Substitutions in a nanobody directed against a Pseudomonas DUF2441 protein

The target was a DUF2441 domain-containing protein from Pseudomonas, and the sequence used may represent just one of its domains. The site comprised a largely hydrophobic helical surface and adjoining loops. The binder was a 112-residue nanobody (VHH). All structures and binding effects described here were predicted by computation, and none was measured experimentally.

Target sequence: MAIDADIEILFEWVRRAKYPGKPSRFQSIFAVDSLEAADTFKREFHGVEASVYKVVSEDAFRADMRLLDPRMSPAVKSLFANLYWQGLPHPVDPPFWEWLVPCPVVIGDRVV

Starting nanobody sequence: EVQLVESGGGLVQAGGSLRLSCVASGIDSDDIYLAWYRQPPGNERDWVATIILDYIFYADSVKGRFTVSRDNAKNTLYLQMNSLEPEDTATYYCWDRRSNIWGQGTLVTVSS

The two are predicted to dock like this:
């Protein structure tokens, strides 16, 4: 499942307006904490055949990817953007935590 | 400092009603992000409902039977439970999703 471009733009505008110290999704790579999460990410958001690499960063920000929710009205999407940049979980679905790792970043060894 | 105290649990016959309270201190009324969870005996905690400001979300299993409300003057979140079933038997917890603070829980027992 690909993230809707207008949701991405809305989240970036909220970031710029209210959370300028947080890393931009447009200038970051996305990482997860485990191989199980990487597998889930591949199946739900990209593709099952993607390679997985190790990343080390001290500047990463953790946020709930479930908040990029296409089912919601524009008002709720705006609320969700605020939750996202505060590192808070989706109100209904179990969270799927991602790390925004601001570029430039050192990519480590392939693990899958 | 966030503190949450649940009350209102007890024994009730199937088909009955019960209202739970969660007295929340240390939470700004403009930043409400609270949830009700329940833990059936011997099982994991299940999500029941979430309130973010004036937006309320319910688990499918309780929609139409449970209602969340709040009284800002008393710093209190309510869970009105109607048409109770034995499967609703659990310890009910209030959770502040911003601070990750849980209350102590209040036991609800629904007898057939």
């Amino acid at each position: 499942m690909a993230i809707d471009a207008d949701i991405e733009i809305l989240f970036e505008w909220v970031r710029r307006a209210k959370y300028p110290g947080k890393p931009s999704r447009f200038q970051s790579i996305f990482a997860v904490d485990s191989l199980e999460a990487a597998d889930t990410f591949k199946r739900e958001f990209h593709g099952v055949e993607a390679s997985v690499y190790k990343v080390v960063s001290e500047d990463a920000f953790r946020a709930d990817m479930r908040l990029l929710d296409p089912r919601m009205s524009p008002a709720v999407k705006s609320l969700f953007a605020n939750l996202y940049w505060q590192g808070l979980p989706h109100p209904v679905d179990p969270p799927f935590w991602e790390w925004l790792v601001p570029c430039p970043v050192v990519i480590g060894d392939r693990v899958v | 400092e966030v503190q949450l105290v649940e009350s209102g649990g007890g024994l009730v016959q199937a088909g009955g009603s019960l209202r739970l309270s969660c007295v929340a201190s240390g939470i700004d009324s403009d930043d409400i992000y609270l949830a009700w969870y329940r833990q059936p005996p011997g099982n994991e905690r299940d999500w029941v409902a979430t309130i973010i400001l004036d937006y309320i979300f319910y688990a499918d299993s309780v929609k139409g039977r449970f209602t969340v409300s709040r009284d800002n003057a008393k710093n209190t979140l309510y869970l009105q439970m109607n048409s109770l079933e034995p499967e609703d038997t659990a310890t009910y917890y209030c959770w502040d999703r911003r601070s990750n603070i849980w209350g102590q829980g209040t036991l609800v027992t629904v007898s057939s």

Residues are numbered sequentially along each chain, without an antibody numbering scheme. The target's helical surface included V76, L79, F80, L83 and Q86, while the loops contributed M72 and the stretch L88, P89, H90, P91 and V92. Every substitution was made in the nanobody, and each variant was built on and compared with the current lead, initially the starting design.

The first variant, F57L, altered a CDR2 phenylalanine that rested against target P91 and V92. Predicted binding was weaker, and the model gave no reliable placement for the nanobody. Leucine is hydrophobic but lacks a broad, flat ring, so greasiness alone was probably insufficient to cover this part of the loop.

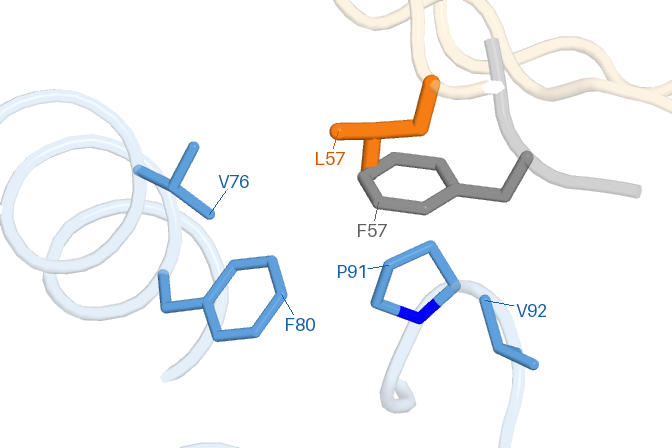
F57L is shown near target V76, F80, P91 and V92, with the old side chain in gray, the new one in orange and target residues in blue. The close-ups each come from a single predicted structure, whose polar contacts are dashed; the text goes by what most predictions agree on, which may be fewer bonds.

In CDR3, R98 formed a hydrogen bond with target Q86 and lay against L88. Replacing it with valine, R98V, reduced predicted binding and left the complex poorly defined. Arginine combines a long aliphatic stem with a hydrogen-bonding tip, and a short, nonpolar valine presumably could not serve both target residues.

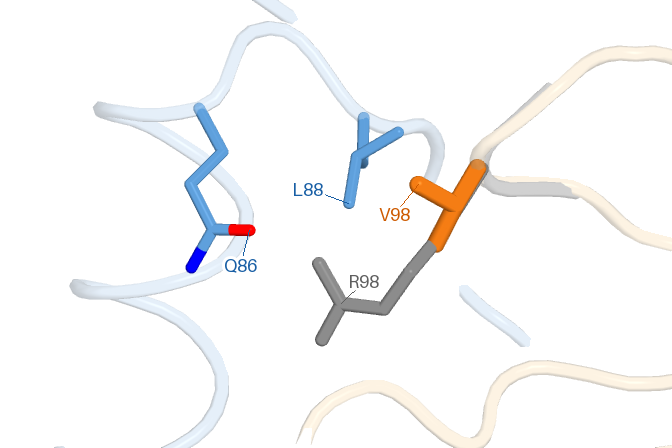
R98V is overlaid on the earlier design's pose beside target Q86 and L88.

Y33G removed a CDR1 side chain that contacted target L83, L88 and P91, at a position that also hydrogen-bonded to the P89 backbone. This variant ranked lower, with no dependable binding geometry. Glycine likely left a gap where the tyrosine had bridged the target's helix and loop.

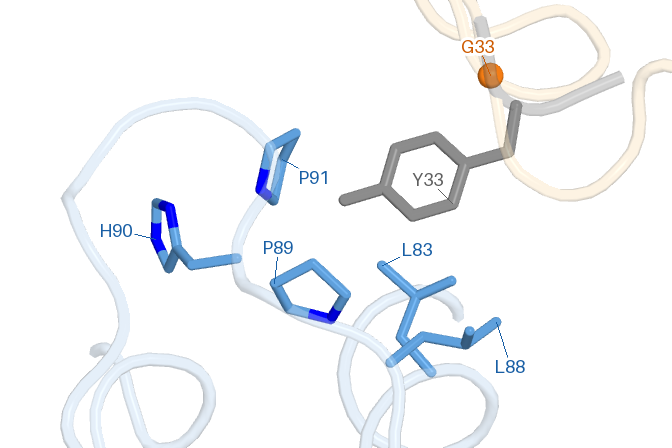
Y33G is shown with target L83, L88, P89, H90 and P91.

R97N changed the CDR3 arginine that hydrogen-bonded to the backbone of target H90 and P91. The modelled interaction got weaker, and the nanobody's position became uncertain. Asparagine may have been too short to reproduce those bonds while still taking up room beside the loop. The starting design remained the current lead.

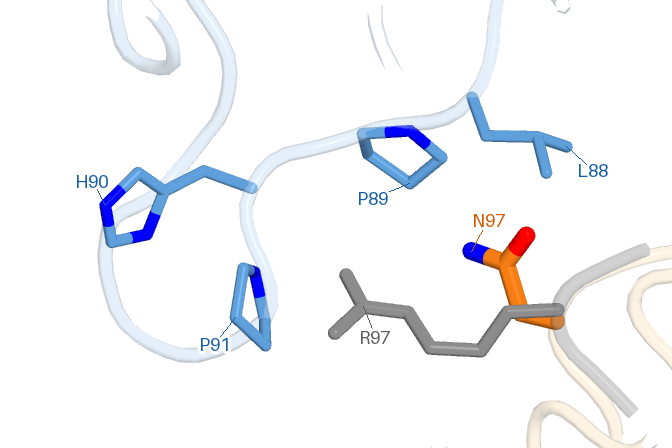
R97N is shown beside target L88, P89, H90 and P91.

The CDR2 residue I52 packed against target L79 and P91, and I52E put a glutamate in its place. The substitution was predicted to impair binding, and no convincing complex emerged. A carboxylate between these nonpolar residues would probably give up its surrounding water without finding a compensating partner.

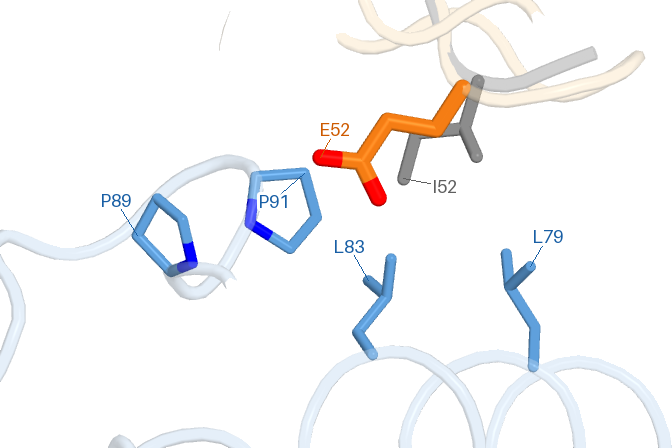
I52E is placed on the earlier design's pose among target L79, L83, P89 and P91.

T50I affected a CDR2 threonine that both touched target P91 and hydrogen-bonded to its backbone. Predicted binding was reduced, and the orientation of the nanobody was unresolved. Isoleucine keeps the branched shape of threonine but is larger and has no hydroxyl, so crowding, loss of the hydrogen bond or both may have been responsible.

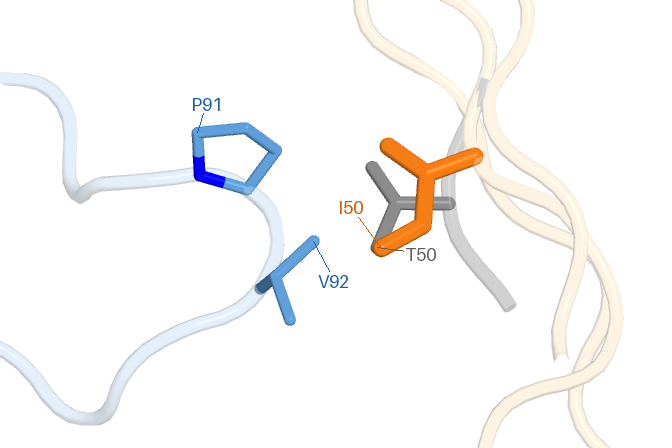
T50I is shown next to target P91 and V92.

T50D+R98K combined substitutions at the threonine bonded to the target's P91 backbone and the arginine engaging Q86 and L88. The pair ranked lower and yielded no trustworthy pose. Aspartate normally cannot donate a hydrogen bond to a backbone carbonyl, and lysine retains the charge of arginine without its broad guanidinium group. Either could have mattered, but their effects could not be separated. The starting design was kept.

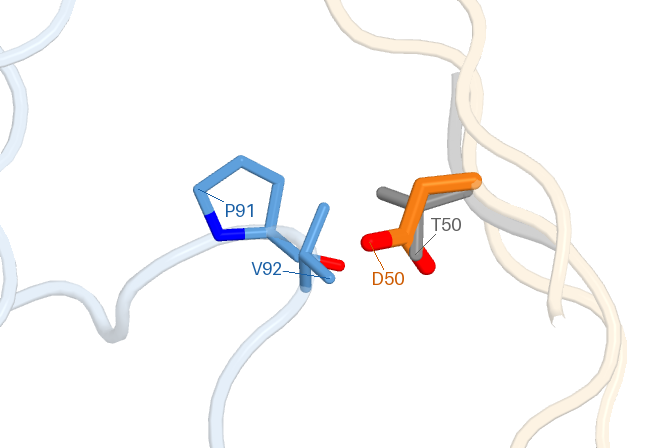
T50D is superimposed on the earlier design's pose near target P91 and V92.

R98I placed an isoleucine at the position that contacted target Q86 and L88. Predicted binding was weaker, and the model again failed to settle on an arrangement. Together with R98V, this suggested that a branched hydrophobic residue could not replace the reach and hydrogen bonding of arginine here.

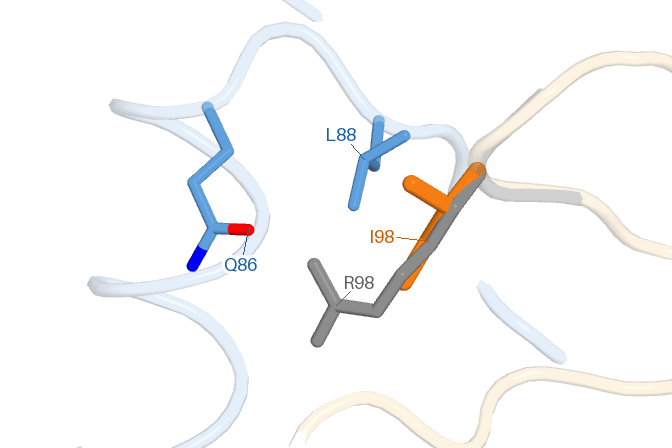
R98I is overlaid on the earlier design's pose with target Q86 and L88.

R97G removed the side chain of the arginine that bonded to the backbone of target H90 and P91. Predicted binding was improved, and this variant became the current lead. G97 only grazed target L88 and P89, but nanobody Y33 gained a hydrogen bond to the H90 backbone, and W95 in CDR3 now packed against P89. The extra space or backbone flexibility of glycine probably let these neighbors settle onto the loop, which asparagine may not have allowed. A residue that makes hydrogen bonds of its own can thus still be worth removing.

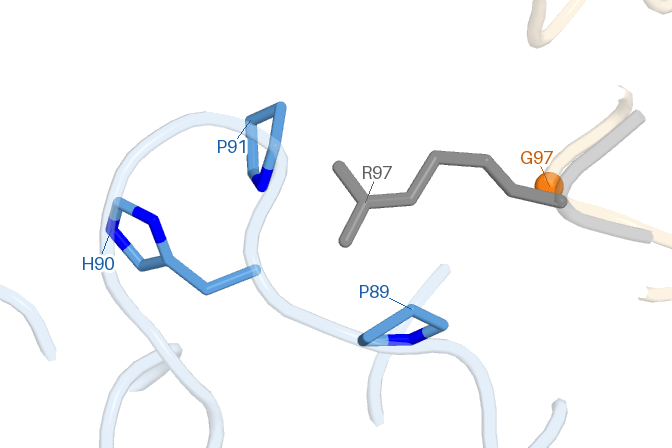
R97G is shown alongside target P89, H90 and P91.

In the R97G lead, Y33 lay against target L83, L88, P89 and P91 and hydrogen-bonded to the backbone of P89 and H90. With Y33T, predicted binding was far weaker and no reliable pose was found. Threonine retains a hydroxyl, but probably held it too close to the nanobody backbone to reach the loop, and it offered much less packing surface.

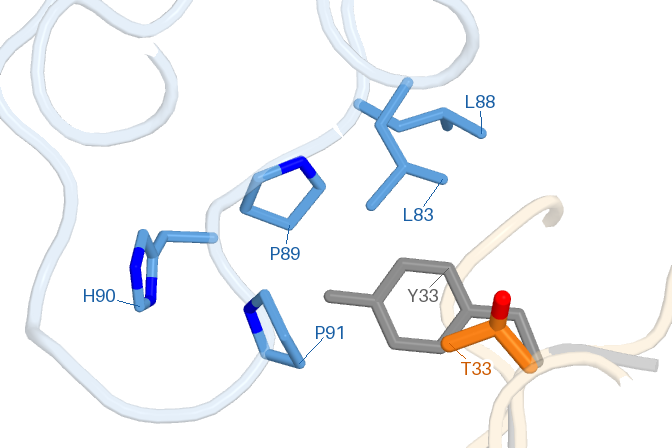
Y33T is laid onto the earlier design's pose with target L83, L88, P89, H90 and P91.

Y33Q substituted glutamine for the same tyrosine, which spanned target L83 and the loop from L88 to P91. The variant ranked much lower, and its placement on the target was uncertain. Glutamine is longer than threonine and can form hydrogen bonds, but its flexible chain was likely a poor substitute for a rigid ring among leucines and prolines.

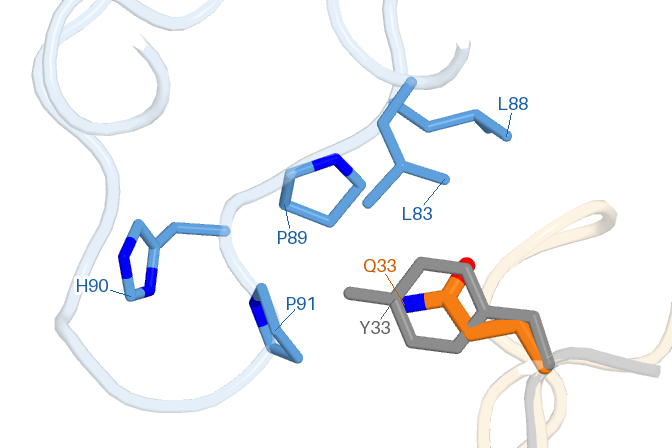
Y33Q is superimposed on the earlier design's pose near target L83, L88, P89, H90 and P91.

Y33F kept the ring that packed against those leucines and prolines and removed only the hydroxyl. Predicted binding was greatly reduced, with no well-defined complex. This small chemical change pointed to the hydroxyl as the likely source of the bonds to the target's P89 and H90 backbone. The position appeared to require both the ring and its polar tip.

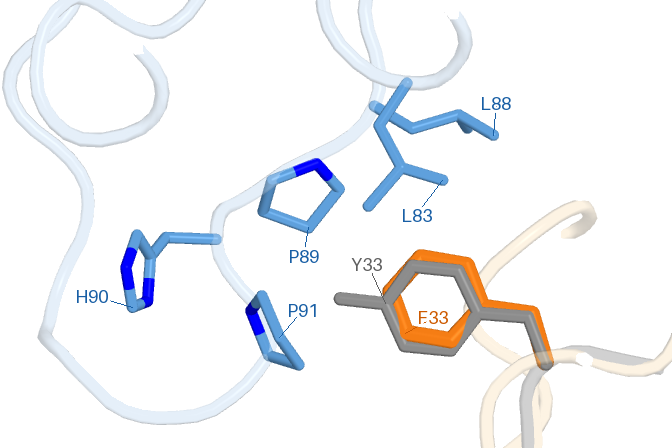
Y33F is overlaid on the earlier design's pose beside target L83, L88, P89, H90 and P91.

Y33T+Y55P replaced the loop-binding tyrosine together with a CDR2 tyrosine that rested on target V76 and L79. The modelled interaction got much weaker, and the nanobody could not be placed with confidence. Proline might have removed helix contacts or distorted CDR2, but Y33T alone had already caused a large loss, so the effect of Y55P was unknown. R97G remained the current lead.

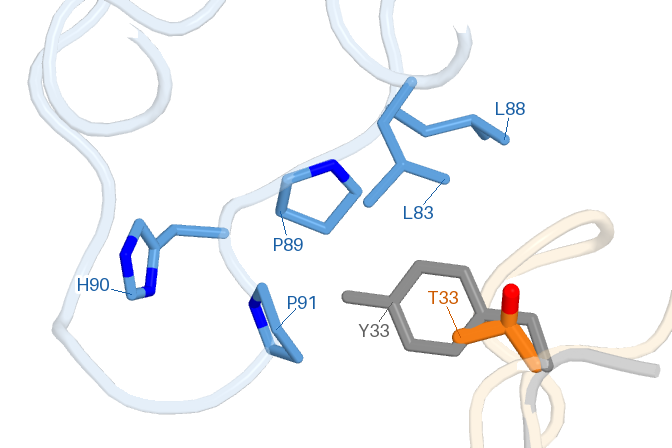
Y33T is shown on the earlier design's pose with target L83, L88, P89, H90 and P91.

D31E lengthened an acidic CDR1 residue that had no consistent contact with the target. Predicted binding was essentially unchanged, and the substitution was not carried forward. E31 also made no lasting contact, as might be expected for a conservative change outside the interface.

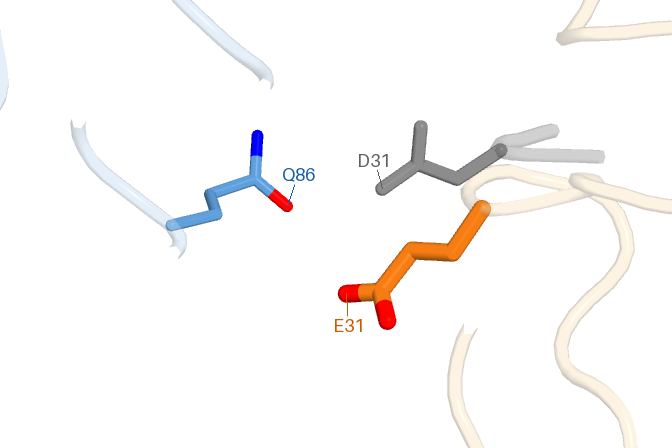
D31E is shown with target Q86.

T50S+I52L altered the CDR2 threonine that bonded to and touched target P91, along with the isoleucine that contacted L79 and P91. The combination was predicted to improve binding and became the current lead. S50 preserved both the backbone hydrogen bond and the packing at P91, while L52 left P91 and lay against L79, F80 and L83 on the helix. Nanobody L53 also reached target L79 and F57 reached M72, although Y33 lost its contact with L88. The pair kept a small hydroxyl residue at position 50 and a nonpolar one at 52, and may have let CDR2 fit the helix more closely. Neither substitution could be credited individually.

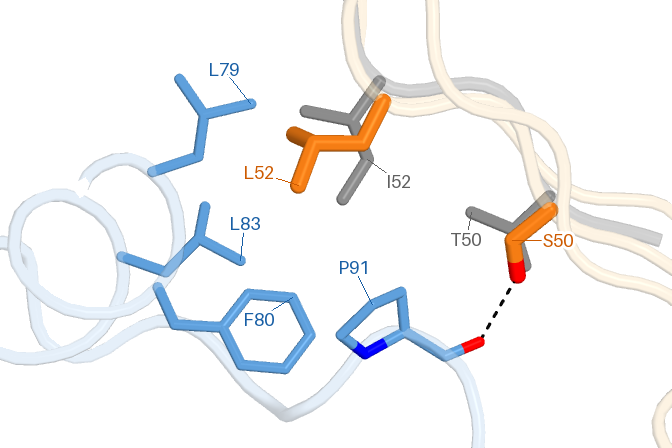
I52L and T50S are shown with target L79, F80, L83 and P91.

F57W enlarged the aromatic residue that by then contacted target M72, P91 and V92. Predicted binding was stronger, and tryptophan was carried forward into the current lead. W57 kept P91 and V92, gave up M72 and gained V76 and F80. Its larger ring system apparently bridged the loop and the helix, an interpretation consistent with the weaker prediction for the smaller leucine.

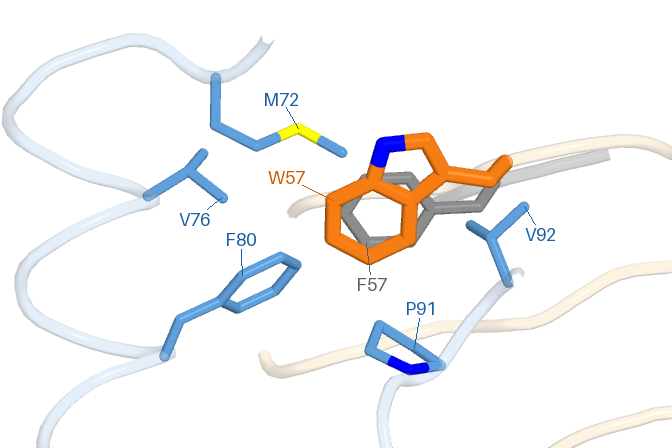
F57W is shown among target M72, V76, F80, P91 and V92.

G97L introduced a side chain where glycine had only brushed target L88 and P89. This variant ranked lower and was not retained. L97 packed against L88, P89 and P91, and nanobody L52 gained contact with P91, but Y33 lost its hydrogen bonds to the P89 and H90 backbone as well as its packing on P91. Leucine seemed to compete with the tyrosine for the loop, and the added hydrophobic contacts apparently did not make up for the loss.

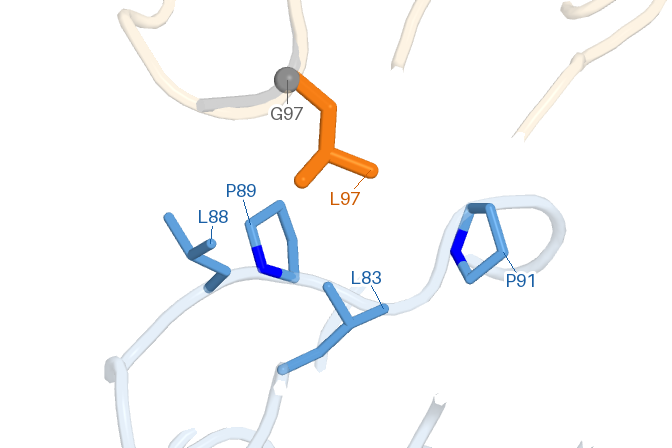
G97L is shown beside target L83, L88, P89 and P91.

L52V shortened the leucine that lay against target L79, F80 and L83. Predicted binding was about the same, so the current lead kept L52. V52 contacted L79 and P91 instead, and nanobody Y33 gained packing against L88 and P89. These contacts may have offset those lost on the helix, suggesting that position 52 could accommodate more than one aliphatic shape.

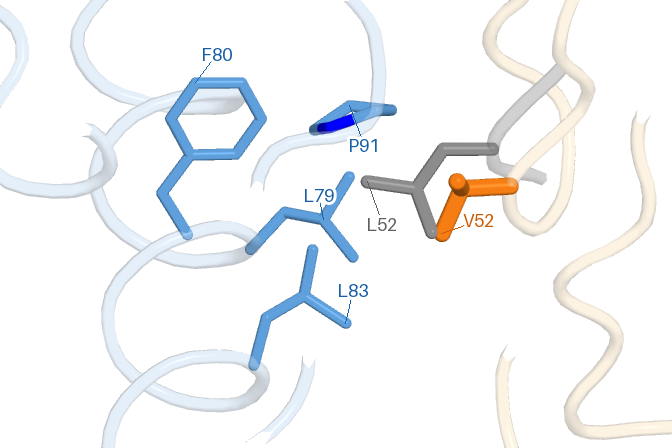
L52V is shown with target L79, F80, L83 and P91.

The best design overall carried T50S+I52L+F57W+R97G. Its predicted binding was far stronger than that of the starting nanobody, although confidence in the modelled interface was only moderate.

Final nanobody sequence: EVQLVESGGGLVQAGGSLRLSCVASGIDSDDIYLAWYRQPPGNERDWVASILLDYIWYADSVKGRFTVSRDNAKNTLYLQMNSLEPEDTATYYCWDGRSNIWGQGTLVTVSS

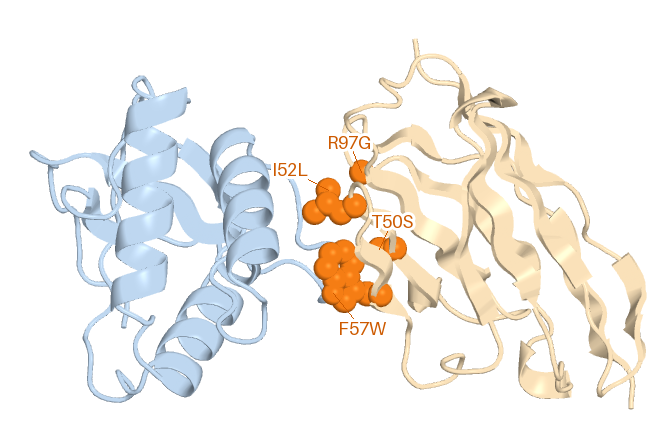
The whole final complex is shown with the target in pale blue, the nanobody in pale orange and the side chains that differ from the start as orange spheres.

Taken together, the predictions favored a binder that hydrogen-bonded to the backbone of the target's loop while covering the adjacent helix with nonpolar side chains. Tyrosine at nanobody position 33 was central, packing against target L83 and P91 and bonding to the P89 and H90 backbone. Every replacement tried there, even phenylalanine, reduced predicted binding. Position 50 favored a small hydroxyl-bearing residue for the P91 backbone, and position 98 favored arginine for Q86 and L88. Framework W47, which bonded to the P91 backbone and touched V92, and W95, which rested on P89, completed the loop contacts but were never varied.

On the helical side, the predictions favored leucine or valine at nanobody position 52 and a large aromatic at 57, where tryptophan spanned target V76, F80, P91 and V92. L53 and Y55 added packing around target L79, although neither was tested alone. Position 97 did best as glycine, probably because it left room for Y33. The changes to avoid were a negative charge at 52, a smaller aliphatic residue at 57, isoleucine at 50, branched hydrophobic residues at 98, and any added bulk that displaced Y33 from the target's backbone.